Nanobody variants against the BTB domain of human ankyrin repeat and BTB/POZ domain-containing protein 1

Target BTB domain: SDVVFVVHGKPFRVHRCVLGARSAYFANMLDTKWKGKSVVVLRHPLINPVAFGALLQYLYTGRLDIGV

Starting nanobody (VHH, 122 residues): QVQLVESGGGLVQAGASLRLSCAASGSYSDDDLRFMGWYRQAPGKQRELVAAIIVSYGIPNYADSVKGRFTISRDRAKNMVYLQMNSLKPEDTAVYYCNFLALGPYGEEESWGQGTQVTVSS

The predicted pose of the binder on its target:
Amino acid sequence: SDVVFVVHGKPFRVHRCVLGARSAYFANMLDTKWKGKSVVVLRHPLINPVAFGALLQYLYTGRLDIGV
Amino acid sequence: QVQLVESGGGLVQAGASLRLSCAASGSYSDDDLRFMGWYRQAPGKQRELVAAIIVSYGIPNYADSVKGRFTISRDRAKNMVYLQMNSLKPEDTAVYYCNFLALGPYGEEESWGQGTQVTVSS
């Protein structure tokens, strides 16, 4: 991994290229606001660890497992 | 810009059920991730997240205090999100707010509803 997202205190170790390849939002932010950062803190209540984990699964695989 | 309209609040007895609805209207991109959630704020307390859903995929999550009693769901065709509240307790009394967050190629868009009062009497 080359960046850590800390989401409500929970760390997620990820790759910039994976996030940016399938999300224009992450591509933009990683090239601007988060450029050069090794740690990104996400604080929005709706982007909690469960939601972020599901989002990462989608960004990495193109599929989404809703088997909670 | 997205506008949110809540409905379904009211006064009920403990043990009863209510269903809140949140209608989203306006312009937004279908290319992005969309989140909706319900928050509540009781008098003298901070606003807290009750339930959230990734509208794009229907993935729900809940605060521990409402697990097993509340169910969040969506209707993508109508741009609606619902909160089914069963086995209501006086502790659930609060103003309930709908919140929308879209993550898209041009940044974040966030909207809040005006709130709907839920009052649960013992």
């Amino acid at each position: 991994s080359d960046v850590v997202f800390v989401v409500h205190g929970k760390p997620f170790r990820v790759h910039r290229c994976v996030l940016g390849a399938r999300s224009a939002y992450f591509a933009n932010m990683l090239d601007t606001k988060w450029k050069g950062k090794s740690v990104v803190v996400l604080r929005h209540p709706l982007i909690n660890p469960v939601a972020f984990g599901a989002l990462l699964q989608y960004l990495y695989t193109g599929r989404l497992d809703i088997g909670v | 810009q997205v506008q949110l309209v809540e409905s379904g609040g009211g006064l009920v007895q403990a043990g009863a059920s209510l269903r809140l609805s949140c209608a989203a209207s306006g312009s937004y991109s279908d290319d992005d991730l969309r989140f909706m959630g319900w928050y509540r704020q009781a008098p003298g307390k901070q606003r807290e997240l009750v339930a959230a859903i990734i509208v794009s995929y229907g993935i729900p999550n809940y605060a521990d205090s409402v697990k097993g009693r509340f169910t969040i769901s969506r209707d993508r065709a109508k741009n609606m999100v619902y909160l089914q509240m069963n086995s209501l307790k006086p502790e659930d009394t609060a103003v309930y707010y709908c919140n929308f967050l879209a993550l898209g190629p041009y940044g974040e868009e966030e909207s809040w509803g005006q709130g709907t009062q839920v009052t649960v009497s013992s």

The site on the target combines a loop running from H44 to N48 with neighbouring helical surface. In the starting design, binder F35, Y39, N99, L101 and E110 gather around this loop, and binder N61 hydrogen-bonds to its N48. Binder Y57 and I59, in CDR2, cover target A54, Y58 and L64, while binder L103, in CDR3, rests on target Y25.

All structures and binding changes here come from a prediction model, and none is measured. Residues are numbered sequentially along each chain shown, without an antibody numbering scheme. Every mutation is in the binder, and each variant is made from, and compared with, the best design so far.

The L103F variant is predicted to reduce affinity sharply. The CDR3 leucine lies against target Y25, and with phenylalanine in its place the model cannot position the binder reliably. The larger, stiffer ring may not fit there, though there are no dependable new contacts to confirm this. The leucine stays.

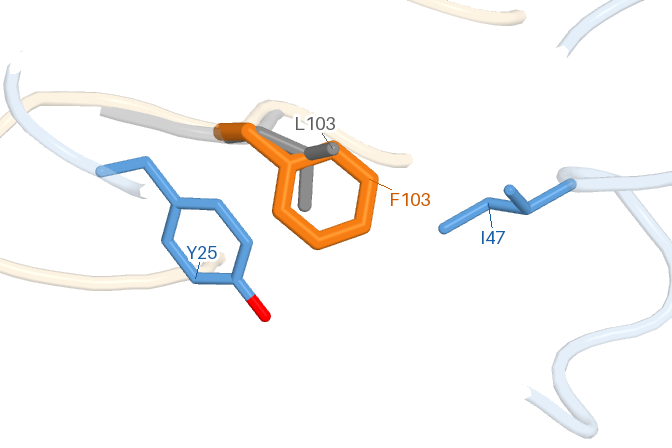
L103F laid onto the earlier design's pose, with the old side chain in gray, the new one in orange, and target Y25 and I47 in blue. Here and below, any dashes link polar atoms that lie close in one sampled model; only those that persist from model to model count as bonds in the text.

After G37Y, the modelled interface is plausibly less stable. This CDR1 glycine only grazes target L46, and the tyrosine variant yields no trustworthy arrangement of the complex. A bulky ring where there was no side chain could crowd the target loop, so the likely cause is lack of room. The mutation is dropped.

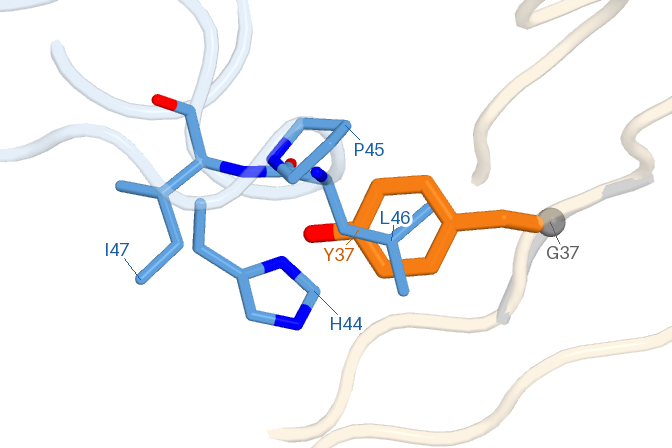
G37Y laid onto the earlier design's pose, beside target H44, P45, L46 and I47.

The model says D30S leaves the strength of the interface about the same. Neither aspartate nor serine at this CDR1 position keeps a lasting contact with the target, which suggests that the charge matters little. Elsewhere, binder L49 meets target P45 and binder I59 leaves target A54. The starting design remains the best so far.

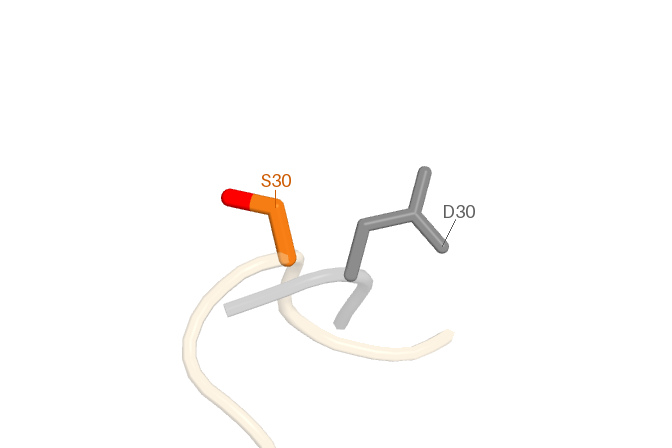
D30S, with no target residue near enough to be drawn.

The Y57K variant is predicted to be roughly affinity-neutral. The CDR2 tyrosine sits against target Y58 and L64, and lysine reaches the same residues, probably using the hydrocarbon part of its side chain in place of the ring. The backbone of binder P105 also gains a hydrogen bond to target N28. The mutation is not kept.

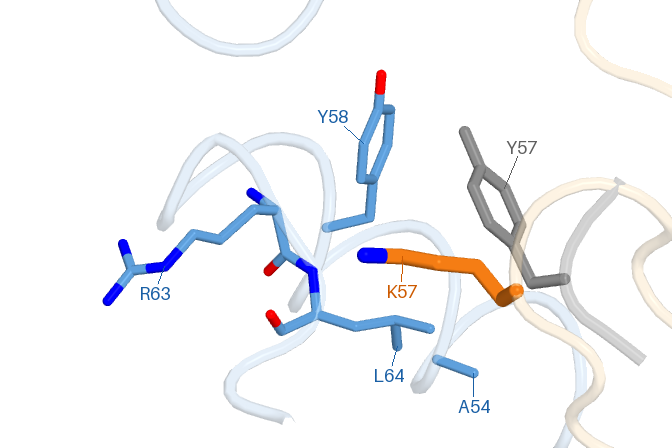
Y57K with target A54, Y58, R63 and L64.

After F35S, the computed interface is plausibly far less stable. The CDR1 phenylalanine presses on target L46 and I47, the hydrophobic middle of the loop, whereas the serine variant has no reliably placed complex. A small polar side chain presumably cannot cover that surface. Binder F35 is retained.

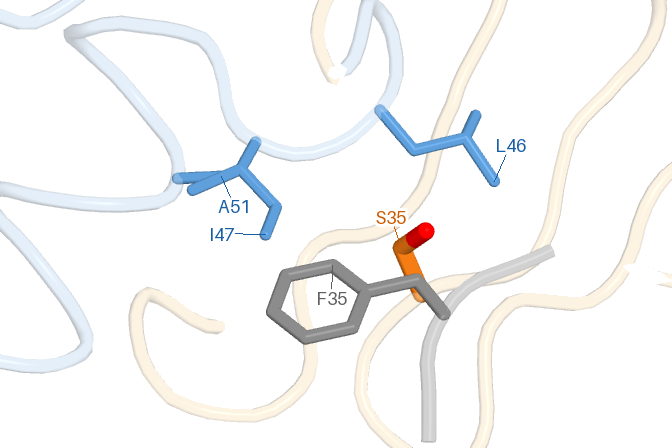
F35S laid onto the earlier design's pose, near target L46, I47 and A51.

The model says N61T strengthens the interface with the target. The CDR2 asparagine hydrogen-bonds to target N48 and lies against target V50. Threonine nestles against both, without the hydrogen bond in this structure. Its short, branched side chain carries a methyl group, which may suit the neighbouring valine better than an amide does. This variant becomes the best design so far.

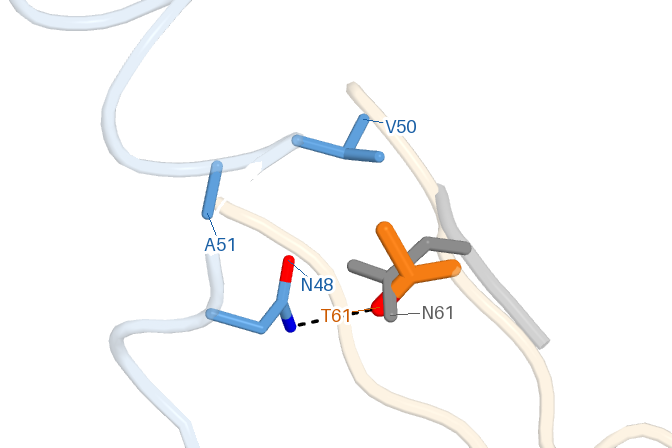
N61T with target N48, V50 and A51.

The Y57F variant is predicted to enhance affinity. In the design carrying T61, binder Y57 contacts target L55 and Y58, and phenylalanine keeps both, so the contacts alone do not explain the gain. Since lysine earlier brought no benefit, one reading is that this hydrophobic patch tolerates a polar tip but prefers a side chain without one. Y57F is carried forward with N61T.

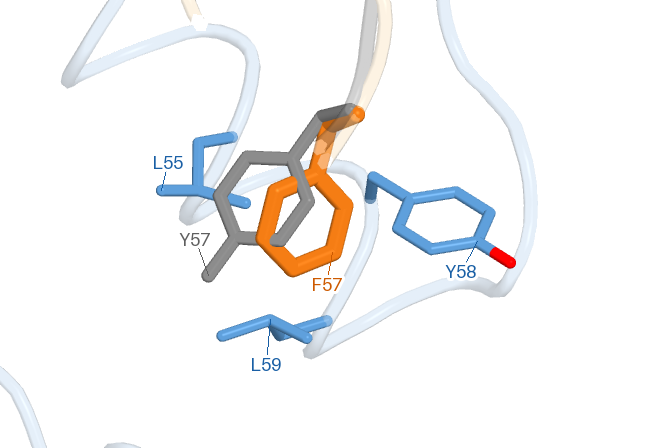
Y57F, with the old binder laid onto the new pose, beside target L55, Y58 and L59.

After L33Y, the modelled interface is plausibly more stable. The CDR1 leucine reaches only target L55. Tyrosine keeps that contact, extends to target S23, Y58 and L59, and hydrogen-bonds to the backbone of target R22. The ring appears to fill space between helices that leucine leaves open. Binder F35 also gains target A51, while binder I59 loses target A54. L33Y joins the best design so far.

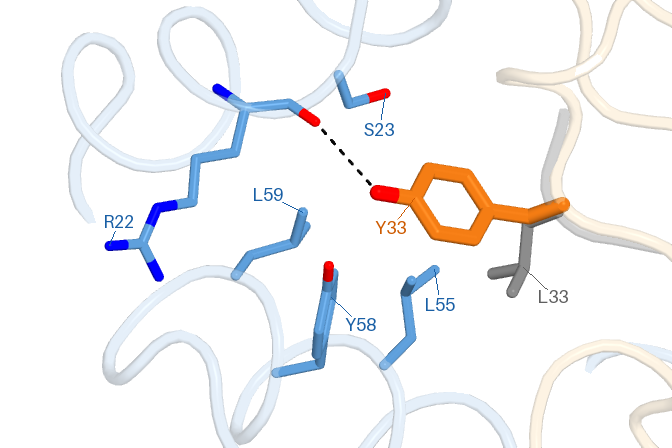
L33Y, with the old binder laid onto the new pose, among target R22, S23, L55, Y58 and L59.

The model says F35I greatly weakens the interface. Isoleucine still touches target L46 and I47 but misses A51. Binder Y33 loses its hydrogen bond to target R22, and binder F57 and I59 come off target L55 and I66 respectively, although binder L49 and L101 pick up target L46. Hydrophobicity alone seems insufficient here, and the flat ring may help seat the surrounding interface. The mutation is dropped.

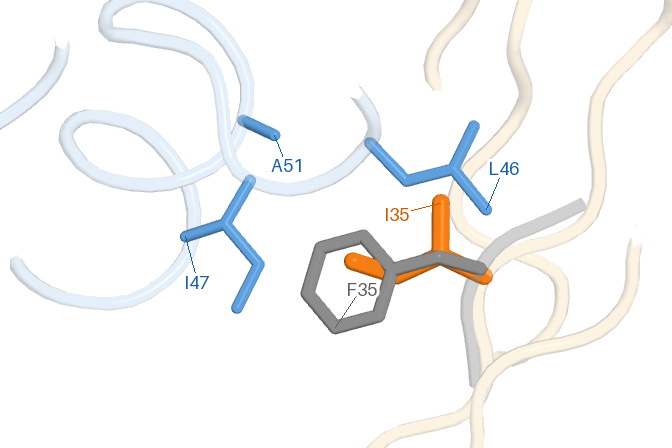
F35I with target L46, I47 and A51.

The Y33F variant is expected to be about neutral for affinity. Without the hydroxyl, the hydrogen bond to target R22 and the contact with target S23 disappear, but the ring stays on target L55, Y58 and L59. Binder I59 also loses target L64. The advantage over leucine therefore probably comes mostly from the ring. The best design so far keeps Y33.

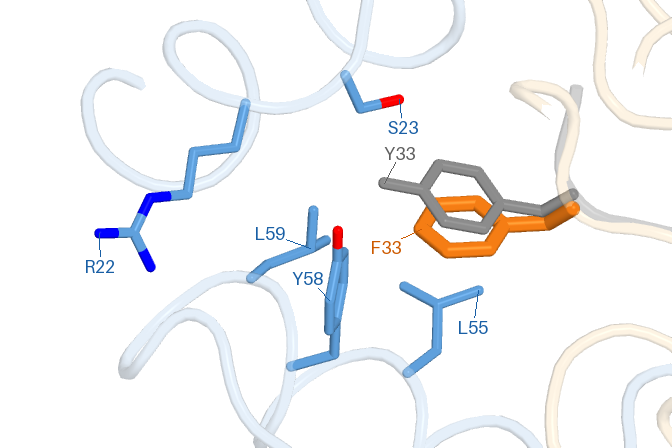
Y33F with target R22, S23, L55, Y58 and L59.

After A52Q, the predicted interface is plausibly much less stable. The CDR2 alanine just brushes target L46 and N48. Glutamine lies against that leucine and hydrogen-bonds both to its backbone and to target N48, and binder Y39 gains target L46 as well. These added contacts do not account for the loss. Fitting a long polar side chain into a tight space may cost more than the bonds return. Alanine stays.

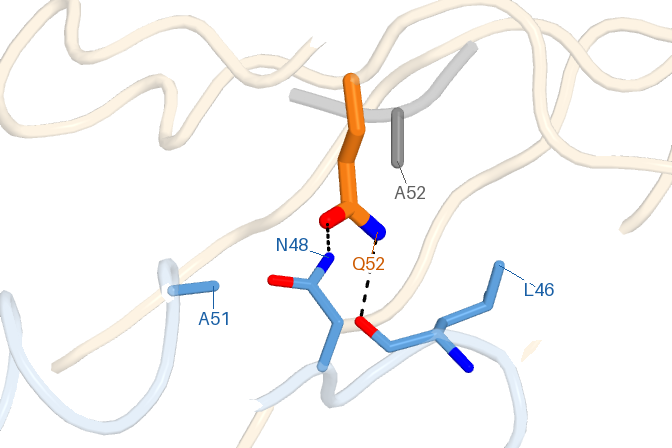
A52Q with target L46, N48 and A51.

The model says E108D weakens the interface with the target. The CDR3 glutamate lies along target Y25 and hydrogen-bonds to it, while aspartate hardly reaches it. The charge is unchanged and the side chain is a carbon shorter, so reach is the likely explanation. Binder E108 is retained.

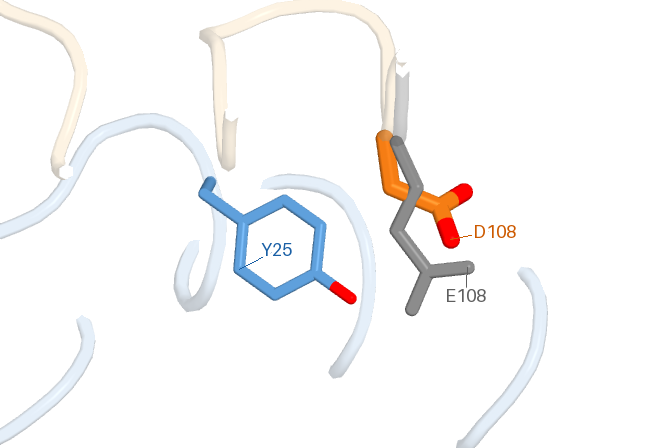
E108D with target Y25.

The G107Q variant is predicted to leave affinity about where it is. This CDR3 glycine skims target Y25, N28 and M29, and glutamine has only a glancing contact with target Y25. Binder Y106 gains target N28, while binder Y39 and L103 lose target P45 and I47 respectively. The position appears peripheral enough to accept a side chain without profiting from it, and the mutation is not kept.

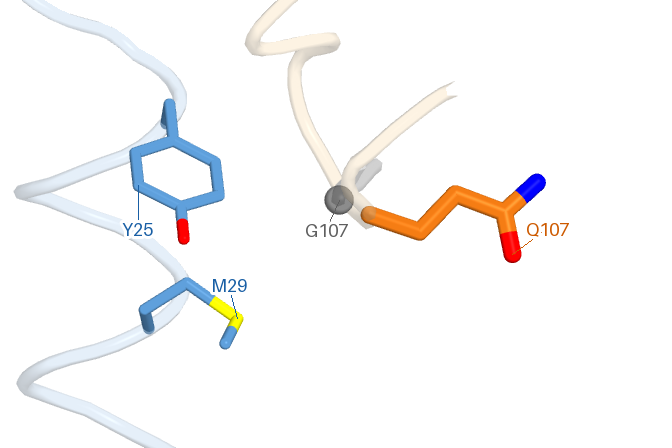
G107Q with target Y25 and M29.

After M36F, the modelled interface is plausibly as stable as before. Methionine and phenylalanine at this CDR1 position both make only marginal contact with target L46, so the ring seems to add little binding surface. Binder L49 gains target L46 as binder N99 loses it, binder I59 leaves target L64, and binder Y33 gives up its hydrogen bond to target R22. Methionine stays.

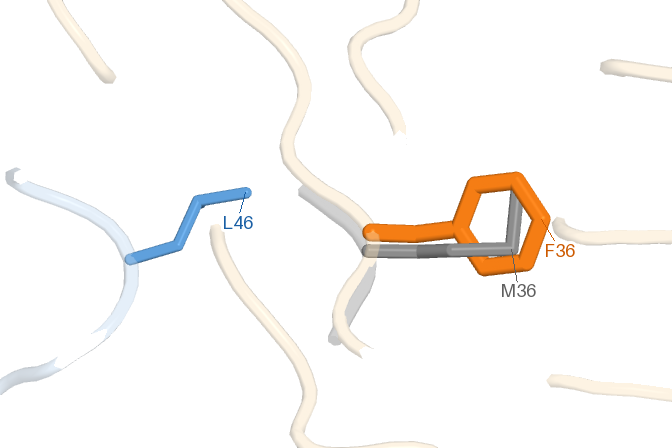
M36F with target L46.

The model says F35Y weakens the interface. Tyrosine meets the same target residues as phenylalanine, L46, I47 and A51, so the contacts give no reason. The hydroxyl may be costly to bury in these nonpolar surroundings. Taken with the larger losses for serine and isoleucine, this suggests a preference for a ring with no polar group. Binder F35 stays.

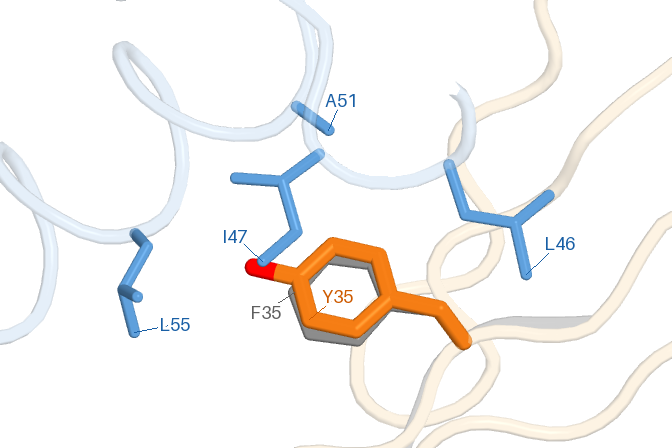
F35Y with target L46, I47, A51 and L55.

The D32I variant is predicted to enhance affinity. Neither residue at this CDR1 position holds a consistent contact with the target, and binder Y39 and L103 lose target P45 and I47 respectively, which leaves the gain unexplained. Replacing a charged side chain with a branched hydrophobic one might influence the shape of the loop that presents binder Y33. D32I is carried forward with L33Y, Y57F and N61T.

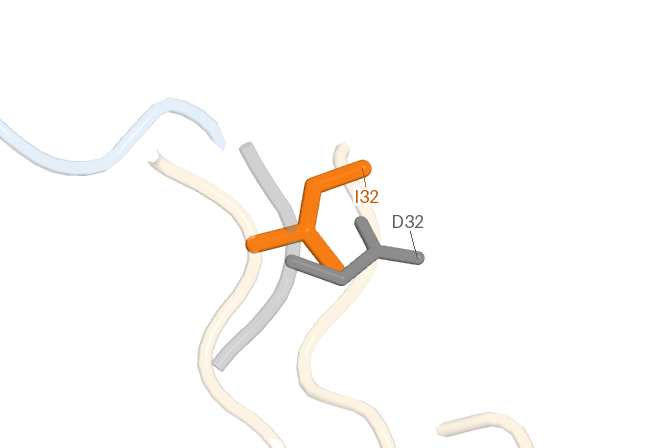
D32I, with no target residue near enough to be drawn.

After I54T, the computed interface is plausibly less stable. Both side chains at this CDR2 position touch target A51, and the variant adds contacts from binder I32 to target Y58 and from binder Y39 to target P45. No lost contact explains the result, but the smaller, more polar threonine probably covers this nonpolar helical surface less well. Isoleucine is retained.

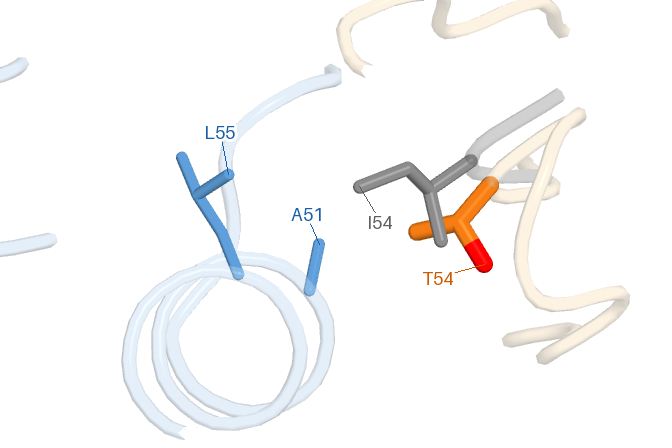
I54T with target A51 and L55.

The model says Y33W weakens the interface with the target. Tryptophan keeps target L55 and Y58 but loses target S23, L59 and the hydrogen bond to R22. Binder F57 comes off target L55 and binder N99 off target L46, while binder Y39, L101 and L103 gain contacts along the target loop. The double ring is probably too large to settle where tyrosine and phenylalanine do. The mutation is dropped.

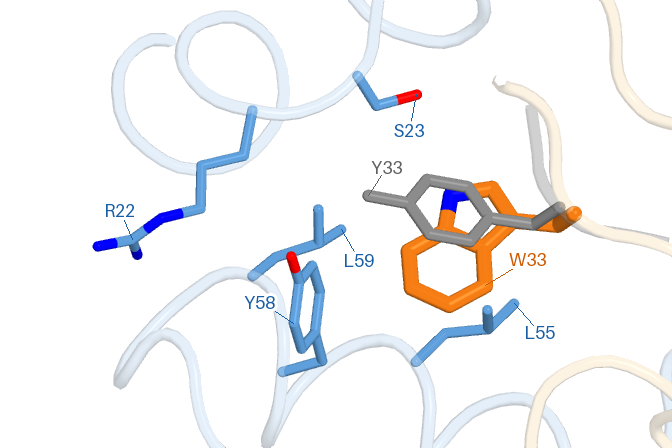
Y33W with target R22, S23, L55, Y58 and L59.

The best design overall carries D32I, L33Y, Y57F and N61T. It is predicted to bind far better than the starting nanobody, and its interface is modelled with confidence.

Final nanobody: QVQLVESGGGLVQAGASLRLSCAASGSYSDDIYRFMGWYRQAPGKQRELVAAIIVSFGIPTYADSVKGRFTISRDRAKNMVYLQMNSLKPEDTAVYYCNFLALGPYGEEESWGQGTQVTVSS

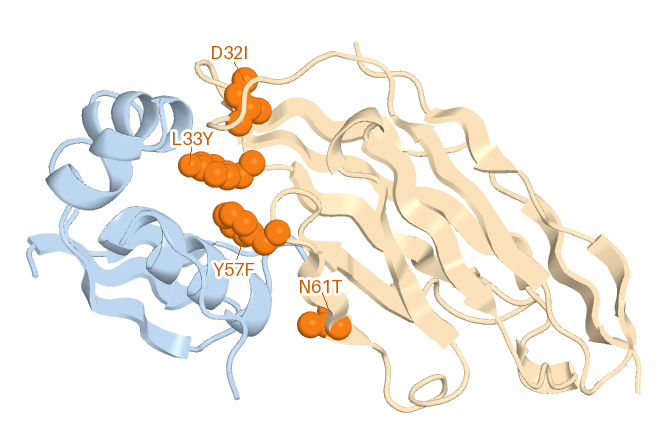
The whole final complex, with the target in pale blue, the binder in pale orange, and the side chains that differ from the start as orange spheres.

Against this target, the predictions favor a hydrophobic centre built from well-fitted rings. Binder position 35, over target L46, I47 and A51, does best with phenylalanine, ahead of tyrosine and far ahead of isoleucine or serine. Binder position 33, against target L55, Y58 and L59, favors tyrosine or phenylalanine over leucine or tryptophan. Beside them, the preferred binder residues are F57 on target A54, L55, Y58 and L64, and I54 on target A51.

Around that centre, the predictions favor side chains of suitable length. Binder T61 rests on target V50 and, in the final structure, hydrogen-bonds to target N48. Target Y25 is best served by leucine at binder 103 and the full reach of glutamate at binder 108. Binder L101 and E110 engage target H44, though no variant tests them, and isoleucine is favored at binder 32 for reasons the contacts do not show. The mutations tried at binder 30, 36 and 107 make little difference.

The predictions argue against adding polar groups at binder 35 and 54, and against bulky replacements for binder G37 and A52, which lie close to target L46. Extra hydrogen bonds are a poor guide at this site, where the modelled gains seem to depend more on shape and nonpolar fit.